# Substitutions in a minibinder against methionine sulfoxide reductase MsrB

The starting design was an 81-residue minibinder directed at the peptide methionine sulfoxide reductase MsrB from Gammaproteobacteria. Nothing here was measured: all structures and outcomes came from computational prediction.

Target sequence: MSHPDTDSDYDLTPLSEARKQELAASLSEEERRILLNQGTEPPFCGGLLDNKEDGIYHCKLCDLPLFRSTSKFESGTGWPSFYQPFHASHIREIRDTSHGMVRTEIRCARCDGHLGHVFPDGPAPTGLRYCLNSASLTFKA

Starting binder sequence: MVYKALAEIFDNGGRYYAYLEFYDKDGLYVSSKRLERDNKEDIIKAIEEALKEKGLKIIEKENLEDREDFKNYVLMYKFTA

Here is the predicted structure of the unmutated complex.
């Protein structure tokens, strides 16, 4: 189903470089590696992997809501997995064809922080698996 | 005709995990597989065994990333039917 005229209720204005640096100053080394330098946390080590509480997952850097708990599923991969975003406009998808492999990176639409990747092996209704680093997310009940 | 697999390997507290992503000849995602073993040598062997179980010959192995400070290794394998 498509909602071409539906806007997000959130301010999606890209952050200024100064504001991004200010927010990044409070990140741990691991969070900076992942959000700013496209790192991947080890599987089964993220603090949000086993979280089953109802709520919303926000960008760790800029606090934009990114995923709802109702879209979270057990993928068996060792990373938090969601079948759809909180709102399509909150996620930016980047196609990467380096090394002859088509991979789709996902980033926060407001701060451009690295979140993970999306794969076409997810469950109904979308068939998609958004595979996230816990270190890129903050959970709010 | 060359197929590829991306293997991301993690050393997590002395336990090694590998996540393999398989891509077809056109570079499109096919499937993934998770492996775990007790040491680096065994996880690499398990990766190569998983590739060989598909009836394919490994023709190239390339280290794409080695993050010793985060114990994260990325290997790419090329193989043919």
């Amino acid at each position: 189903m498509s909602h071409p005229d539906t806007d997000s209720d959130y301010d999606l204005t890209p952050l200024s470089e100064a504001r991004k640096q200010e927010l990044a100053a409070s990140l741990s080394e691991e969070e900076r590696r992942i959000l700013l330098n496209q790192g991947t946390e080890p599987p089964f080590c993220g603090g949000l992997l086993d979280n089953k509480e109802d709520g919303i997952y926000h960008c760790k850097l800029c606090d934009l809501p990114l995923f709802r708990s109702t879209s979270k599923f057990e993928s068996g991969t060792g990373w938090p997995s969601f079948y759809q975003p909180f709102h399509a406009s909150h996620i930016r998808e980047i196609r990467d064809t380096s090394h002859g492999m088509v991979r789709t990176e996902i980033r926060c639409a407001r701060c451009d922080g690295h979140l993970g990747h999306v794969f076409p092996d997810g469950p109904a209704p979308t068939g998609l698996r958004y595979c996230l680093n816990s270190a890129s997310l903050t959970f709010k009940a | 005709m060359v197929y590829k697999a991306l293997a991301e390997i993690f050393d997590n507290g002395g336990r090694y995990y590998a996540y393999l992503e398989f891509y077809d000849k056109d570079g499109l995602y096919v499937s993934s597989k998770r492996l775990e073993r007790d040491n680096k040598e065994d996880i690499i062997k398990a990766i190569e065994e998983a590739l060989k179980e598909k009836g394919l010959k490994i023709i190239e192995k390339e280290n794409l990333e080695d993050r010793e400070d985060f114990k994260n290794y990325v290997l790419m394998y090329k193989f043919t039917a």

The binder laid its strands across a target surface made mostly of loops. Binder Phe10 and Tyr17 met the target stretch from Thr40 to Phe44, and binder Tyr19 lay beside target Trp79. Binder Glu21 and Tyr23 faced target Arg103, while the backbone of binder Gly27 hydrogen-bonded to that of target Val102.

Each mutant was built on, and compared with, the best design so far, called the reference. Substitutions always refer to binder residues.

## Glu21Val and Arg34Glu

Glu21, in the second strand, formed a salt bridge with target Arg103 and touched Phe119. Arg34, in the third, lay against target Phe44 and hydrogen-bonded to the Gly76 backbone. For this double mutant, binding probably deteriorated.

Val21 found no stable partner, Glu34 touched only target Thr77, and binder Tyr23 lost its hydrogen bond to target Arg103. The missing salt bridge was a plausible cause, but either substitution could have contributed. Neither was kept.

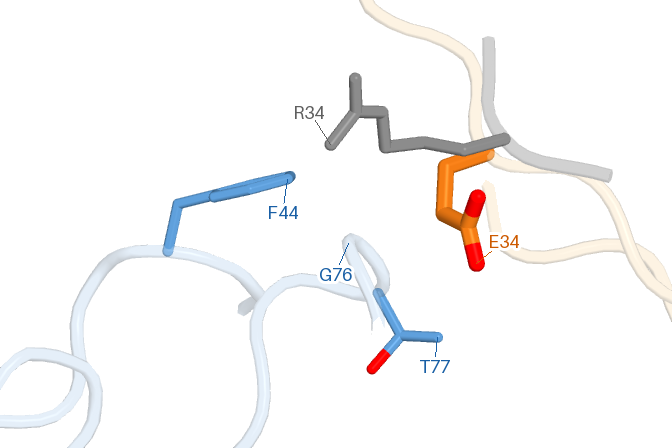
Arg34Glu near target Phe44, Gly76 and Thr77, with the old side chain gray, the new one orange and target residues blue. Dashes in these pictures mark polar contacts in a single prediction; the description keeps to bonds found in a majority of the models.

## Arg34Ser

This mutant changed only Arg34, the neighbor of target Phe44 and Gly76. With serine introduced, the predicted affinity rose.

Ser34 retained the Phe44 contact and hydrogen-bonded to the backbone of target Thr77, while binder Tyr17 gained a contact with target Cys45. A short polar side chain may have let the surfaces settle together while still satisfying the target backbone. This mutant became the reference.

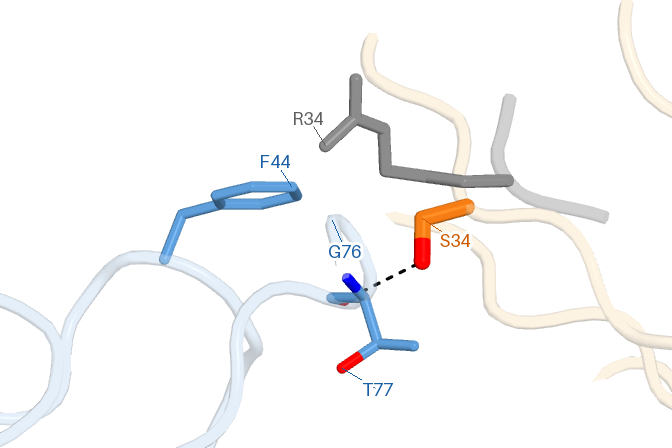
Arg34Ser with target Phe44, Gly76 and Thr77.

## Phe10Lys

Phe10, in the first strand, rested against target Thr40, Glu41, Pro42, Pro43 and Trp79. Relative to the reference, Phe10Lys was predicted to be a far poorer binder.

Lysine reached only Thr40 and Pro42, and binder Tyr23 lost its hydrogen bond to target Arg103. Prolines and tryptophan pair well with flat rings, which a flexible, charged chain probably could not imitate. Phe10 stayed.

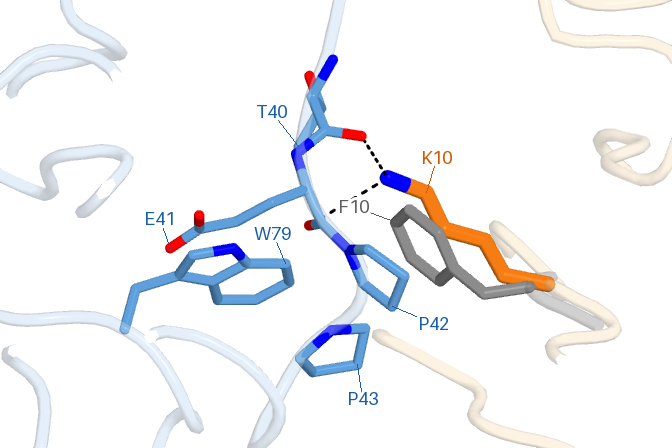
Phe10Lys with target Thr40 to Pro43 and Trp79.

## Tyr17Phe and Tyr19Met

Both tyrosines sat in the second strand. Tyr17 touched target Pro43, Phe44 and Cys45, while Tyr19 touched Thr77 and Trp79 and hydrogen-bonded to Arg129. For predicted binding, the pair of substitutions was roughly neutral.

Phe17 held Pro43 and Phe44, and Met19 held Thr77 and Trp79. The Cys45 contact and Arg129 bond disappeared, as did the bond from binder Ser34 to target Thr77. The remaining nonpolar contacts may have sufficed, but the pair was not adopted.

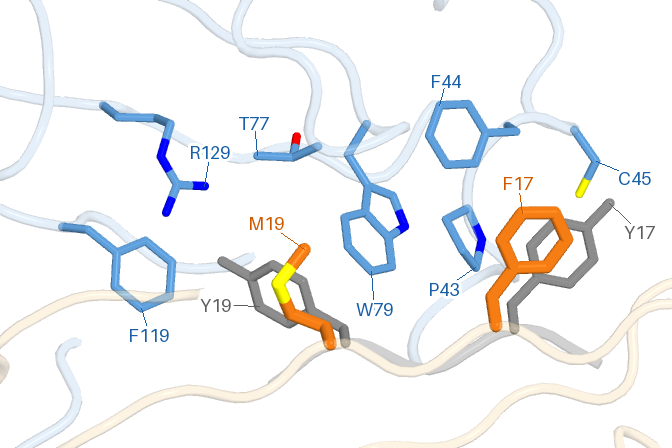
Tyr17Phe and Tyr19Met with target Pro43 to Cys45, Thr77, Trp79, Phe119 and Arg129.

## Phe10Ser and Tyr23Asp

Phe10 covered the target patch around Pro42 and Trp79. Tyr23, in the second strand, lay against target Met101 and Arg103 and hydrogen-bonded to the latter. Together, the substitutions made the binder much less sticky in the model.

Ser10 touched only Pro42 and Pro43, bonding to the Pro43 backbone. Asp23 kept Met101 but did not engage Arg103, despite its opposite charge. New hydrogen bonds elsewhere apparently could not make up for the missing rings, though their separate costs were unresolved. Both substitutions were dropped.

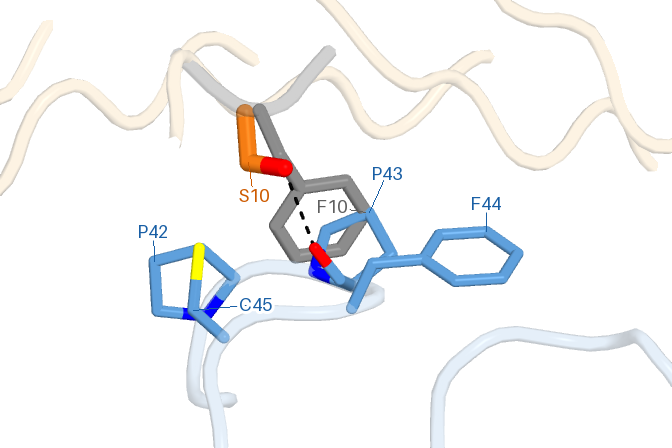
Phe10Ser with target Pro42 to Cys45, the old binder superimposed on the new pose.

## Phe10Trp

Here a larger ring system replaced the phenyl group that spanned target Thr40 to Pro43 and Trp79. For the Phe10Trp mutant, binding probably improved.

Tryptophan preserved all those contacts and added a hydrogen bond to the Thr40 backbone. Its indole offers both a broad face and an NH donor, which likely suited a proline-rich loop with an available carbonyl. Trp10 joined Ser34 in the reference.

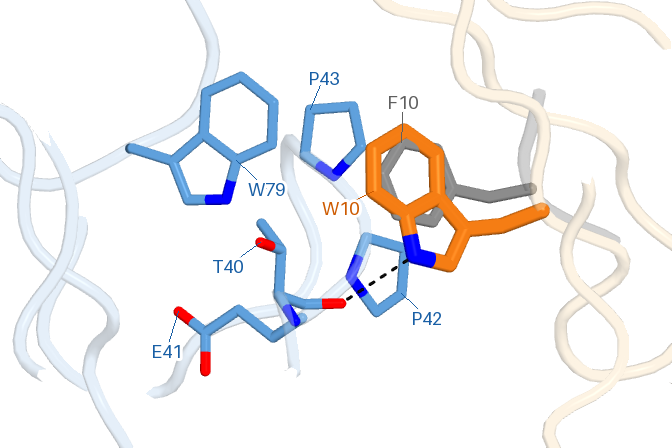
Phe10Trp with target Thr40 to Pro43 and Trp79.

## Tyr23Phe

This substitution removed the hydroxyl from Tyr23, which hydrogen-bonded to target Arg103 and also touched Met101. With phenylalanine introduced, the computed affinity held about steady.

The bond vanished, but the ring still lay against both residues, suggesting that it mattered more than the hydroxyl. The reference kept Tyr23.

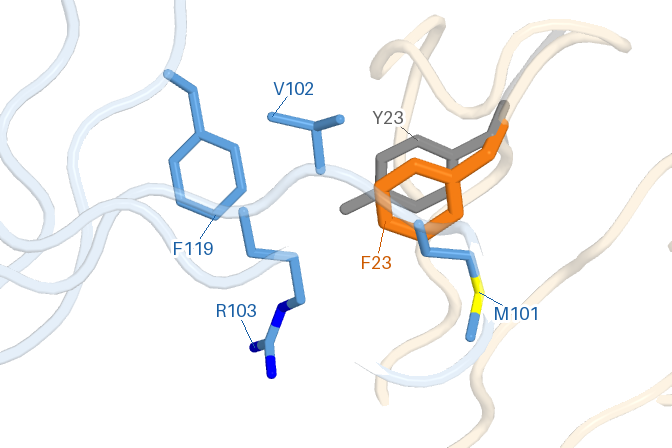
Tyr23Phe with target Met101, Val102, Arg103 and Phe119.

## Tyr29Phe

Tyr29, in a loop, contacted target Phe119, Pro120 and Asp121 and hydrogen-bonded to Asp121 and Arg129. Relative to the reference, Tyr29Phe was modelled as an essentially equivalent binder.

Phe29 kept the ring contacts without the hydrogen bonds. Such bonds may yield little net gain when water can satisfy the same groups. The substitution was not carried forward.

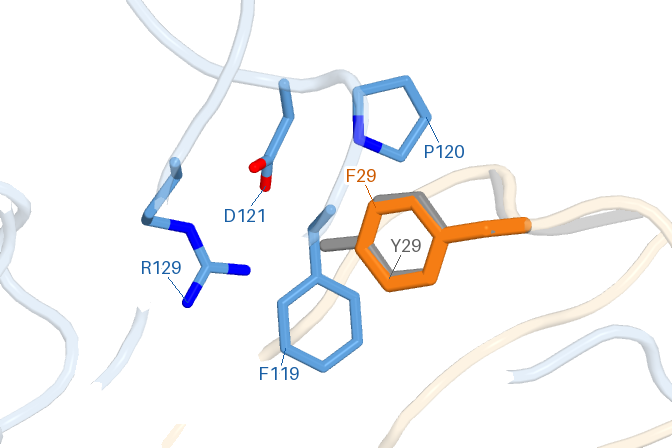
Tyr29Phe with target Phe119, Pro120, Asp121 and Arg129.

## Tyr19Phe

In the current reference, Tyr19 touched target Trp79 and hydrogen-bonded to Arg129. For predicted binding, Tyr19Phe was detrimental.

Phe19 contacted Thr77 and Trp79 but could not bond to Arg129. That loss was an incomplete explanation, since Met19 had also lacked the bond in a neutral double mutant. Perhaps flexible methionine adapted better than a rigid ring without its hydroxyl. Tyr19 was retained.

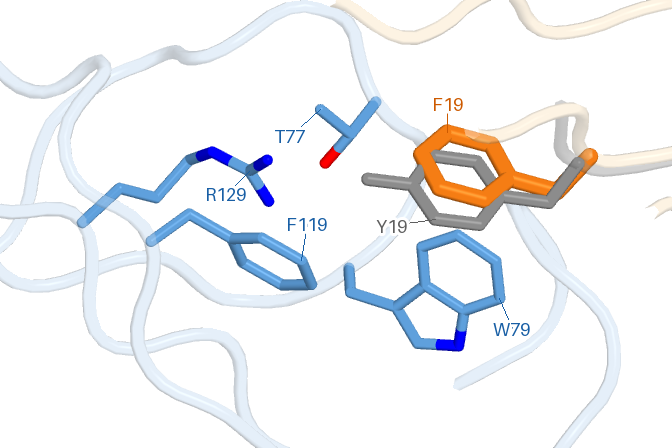
Tyr19Phe with target Thr77, Trp79, Phe119 and Arg129.

## Phe70Gln and Asn72Ser

Phe70, in a loop, leaned on Arg33 in a target helix, which Asn72 of the fifth strand only grazed. The two substitutions rendered the binder stickier in the model.

Gln70 kept the Arg33 contact and hydrogen-bonded to the target Thr40 backbone, while Ser72 had no lasting partner. Binder Arg67 also gained a bond to the backbone of target Gln38. These polar links plausibly secured the target loop, although neither substitution was tested alone. Both entered the reference.

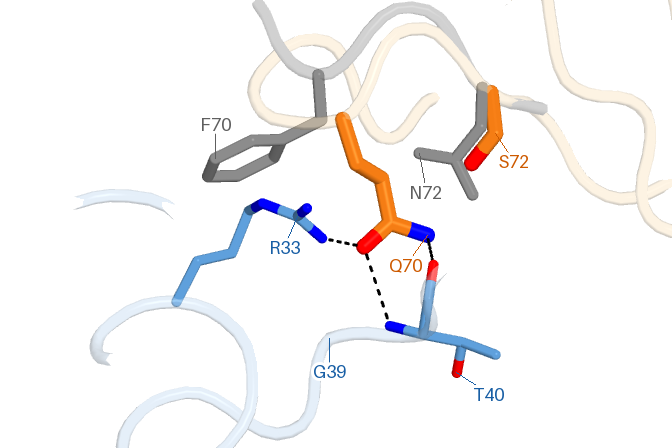
Phe70Gln and Asn72Ser with target Arg33, Gly39 and Thr40.

## Ser32Asp

Ser32, in the third strand, made only glancing contact with target Thr77, Asp121 and Arg129. For the Ser32Asp mutant, binding probably remained about the same.

Asp32 formed a salt bridge with Arg129 but sat near the similarly charged Asp121, and binder Tyr19 lost its bond to Arg129. Gains and losses may have cancelled. Ser32 stayed.

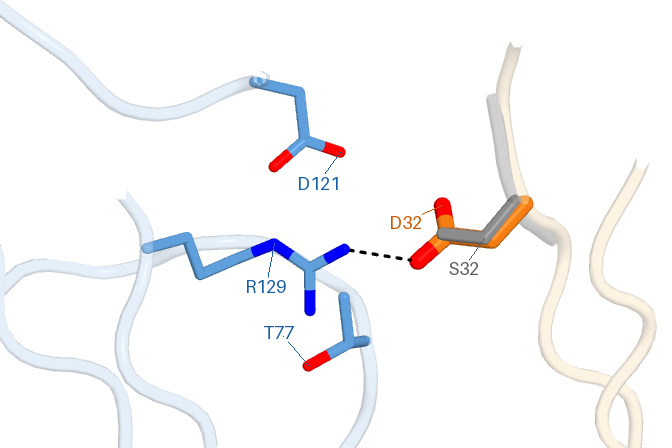
Ser32Asp with target Thr77, Asp121 and Arg129.

## Trp10Tyr

Trp10 bonded to the target Thr40 backbone and covered Thr40 to Pro43 and Trp79. With tyrosine introduced, the predicted affinity fell sharply.

Tyr10 kept Pro42, Pro43 and Trp79 but lost Thr40 and Glu41, which even phenylalanine had reached. Binder Arg67 lost its bond to target Gln38, and a new salt bridge from binder Glu8 to target Arg103 did not appear to compensate. The hydroxyl may have fitted poorly and shifted the ring. Trp10 was retained.

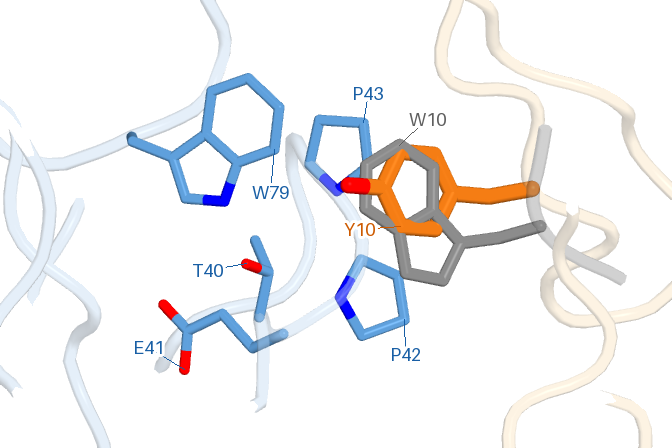
Trp10Tyr with target Thr40 to Pro43 and Trp79.

## Asp69Glu

Asp69, in a loop, rested against target Arg33. Relative to the reference, Asp69Glu was predicted to bind about equally well.

The longer side chain kept its charge but only brushed Arg33, suggesting that a close fit here contributed little. It was not adopted.

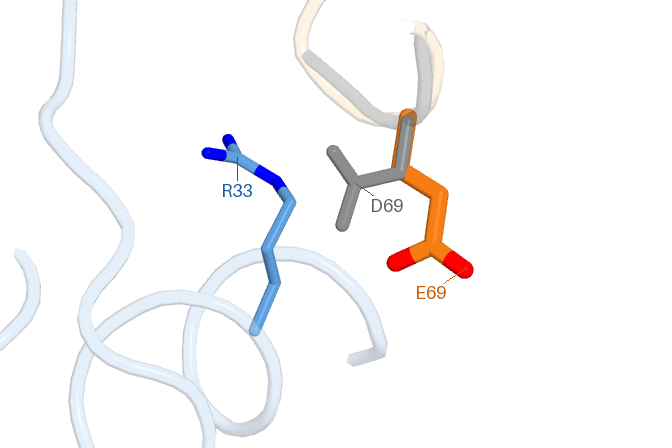
Asp69Glu with target Arg33.

## Arg67Gln

Arg67, in the fourth strand, hydrogen-bonded to the backbone of target Gln38. For predicted binding, Arg67Gln was strongly detrimental.

Gln67 merely skimmed target Arg33, and binder Gln70 also lost its bond to target Thr40. Glutamine was probably too short to replace arginine, and the neighboring backbone bonds seemed to support each other. Arg67 stayed.

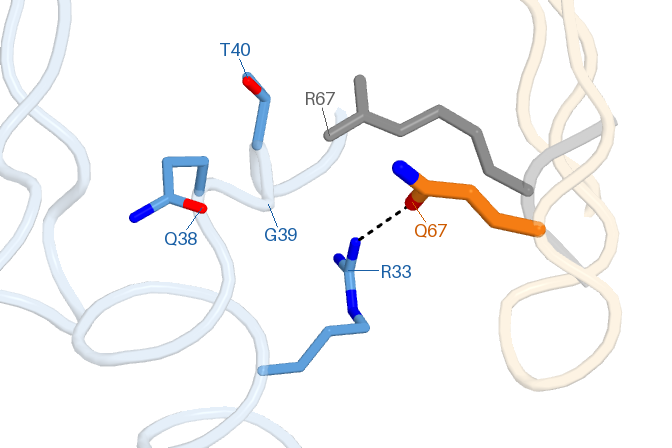
Arg67Gln with target Arg33, Gln38, Gly39 and Thr40.

## Glu21Arg and Asp69Lys

Glu21 paired with target Arg103 and touched Phe119, while Asp69 contacted target Arg33. Reversing both charges left the binder far less sticky in the model.

Arg21 still touched Arg103 and Phe119, but now set positive charge beside positive charge. Lys69 made no steady contact, and binder Leu6 and Tyr23 both lost hold of Arg103. Repulsion there was a likely cause, though Lys69 may have shared the blame. Neither substitution was kept.

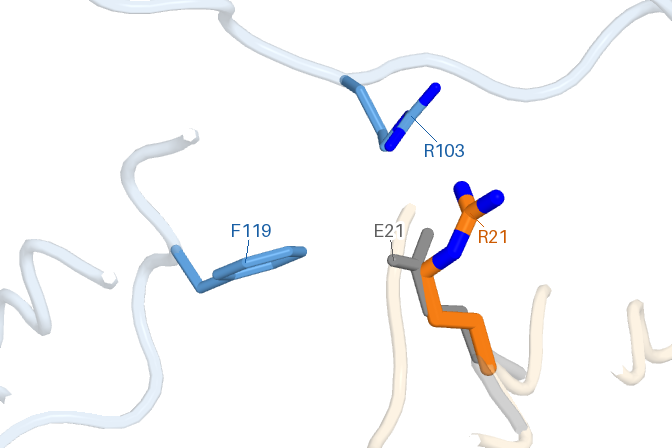
Glu21Arg with target Arg103 and Phe119.

## Gln70Glu

Gln70 touched target Arg33 and hydrogen-bonded to the Thr40 backbone. For the Gln70Glu mutant, binding probably deteriorated greatly.

Glu70 still touched Arg33, but the Thr40 bond disappeared, along with the bond from binder Arg67 to target Gln38. Although similar in shape, a carboxylate cannot donate a hydrogen bond to a backbone carbonyl as an amide can, which likely explained the loss. Gln70 remained.

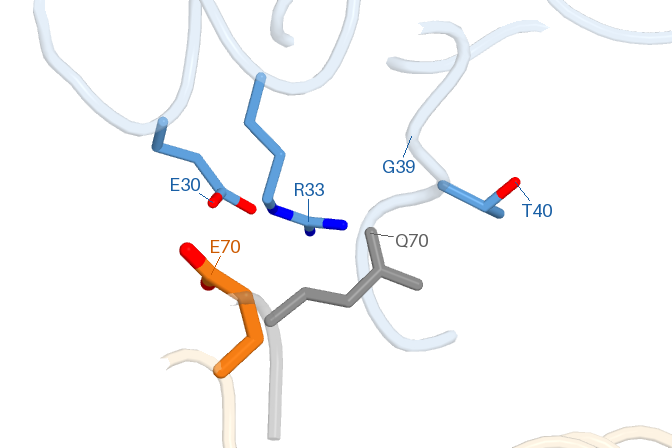
Gln70Glu with target Glu30, Arg33, Gly39 and Thr40.

## Tyr23Ile

Tyr23 lay across target Met101 and Arg103, hydrogen-bonding to the arginine. With isoleucine introduced, the computed affinity fell.

Ile23 touched only Met101. Binder Leu6 also lost Arg103 and binder Tyr19 its bond to target Arg129, while new contacts formed with target His99 and Met101. Since phenylalanine had been tolerated, the position seemed to need a flat ring that reached the arginine. Tyr23 was retained.

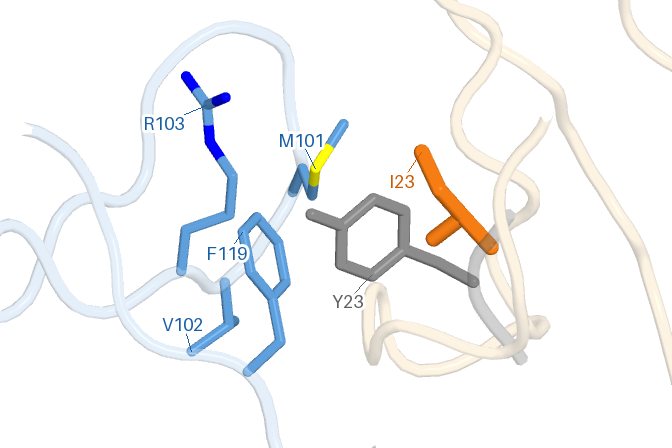
Tyr23Ile with target Met101, Val102, Arg103 and Phe119.

## The final design

The best design carried Phe10Trp, Arg34Ser, Phe70Gln and Asn72Ser. It was predicted to bind far better than the starting design, and its interface was modelled with confidence.

Final binder sequence: MVYKALAEIWDNGGRYYAYLEFYDKDGLYVSSKSLERDNKEDIIKAIEEALKEKGLKIIEKENLEDREDQKSYVLMYKFTA

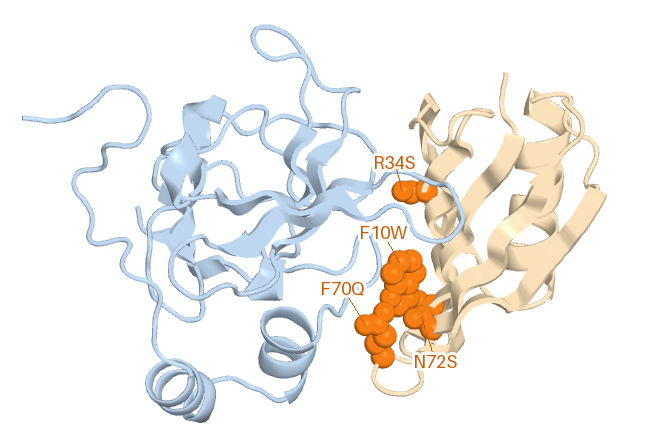
The final complex, with the target pale blue, the binder pale orange and the side chains that differ from the start as orange spheres.

## What the predictions favored against MsrB

Along the target loop from Gln38 to Pro43, the predictions favored broad aromatic cover and hydrogen-bond donors aimed at the backbone. Tryptophan served best at binder position 10, supported by Arg67 and Gln70. Lysine or tyrosine at 10, glutamine at 67 and glutamate at 70 were all costly.

Around target Arg103, they favored an aromatic ring at binder position 23 and probably an acid at 21, although 21 was only changed in double mutants. Near target Phe44 and Thr77, a small serine at binder position 34 was preferred to arginine. Beside target Trp79 and Arg129, tyrosine at binder position 19 was preferred to phenylalanine.

The hydroxyls of binder Tyr23 and Tyr29 appeared dispensable, and an added salt bridge beside a like charge brought no predicted gain. The changes to avoid were chiefly those that stripped rings from the target's prolines and Arg103, or broke the hydrogen bonds to the backbone of its Gln38 and Thr40.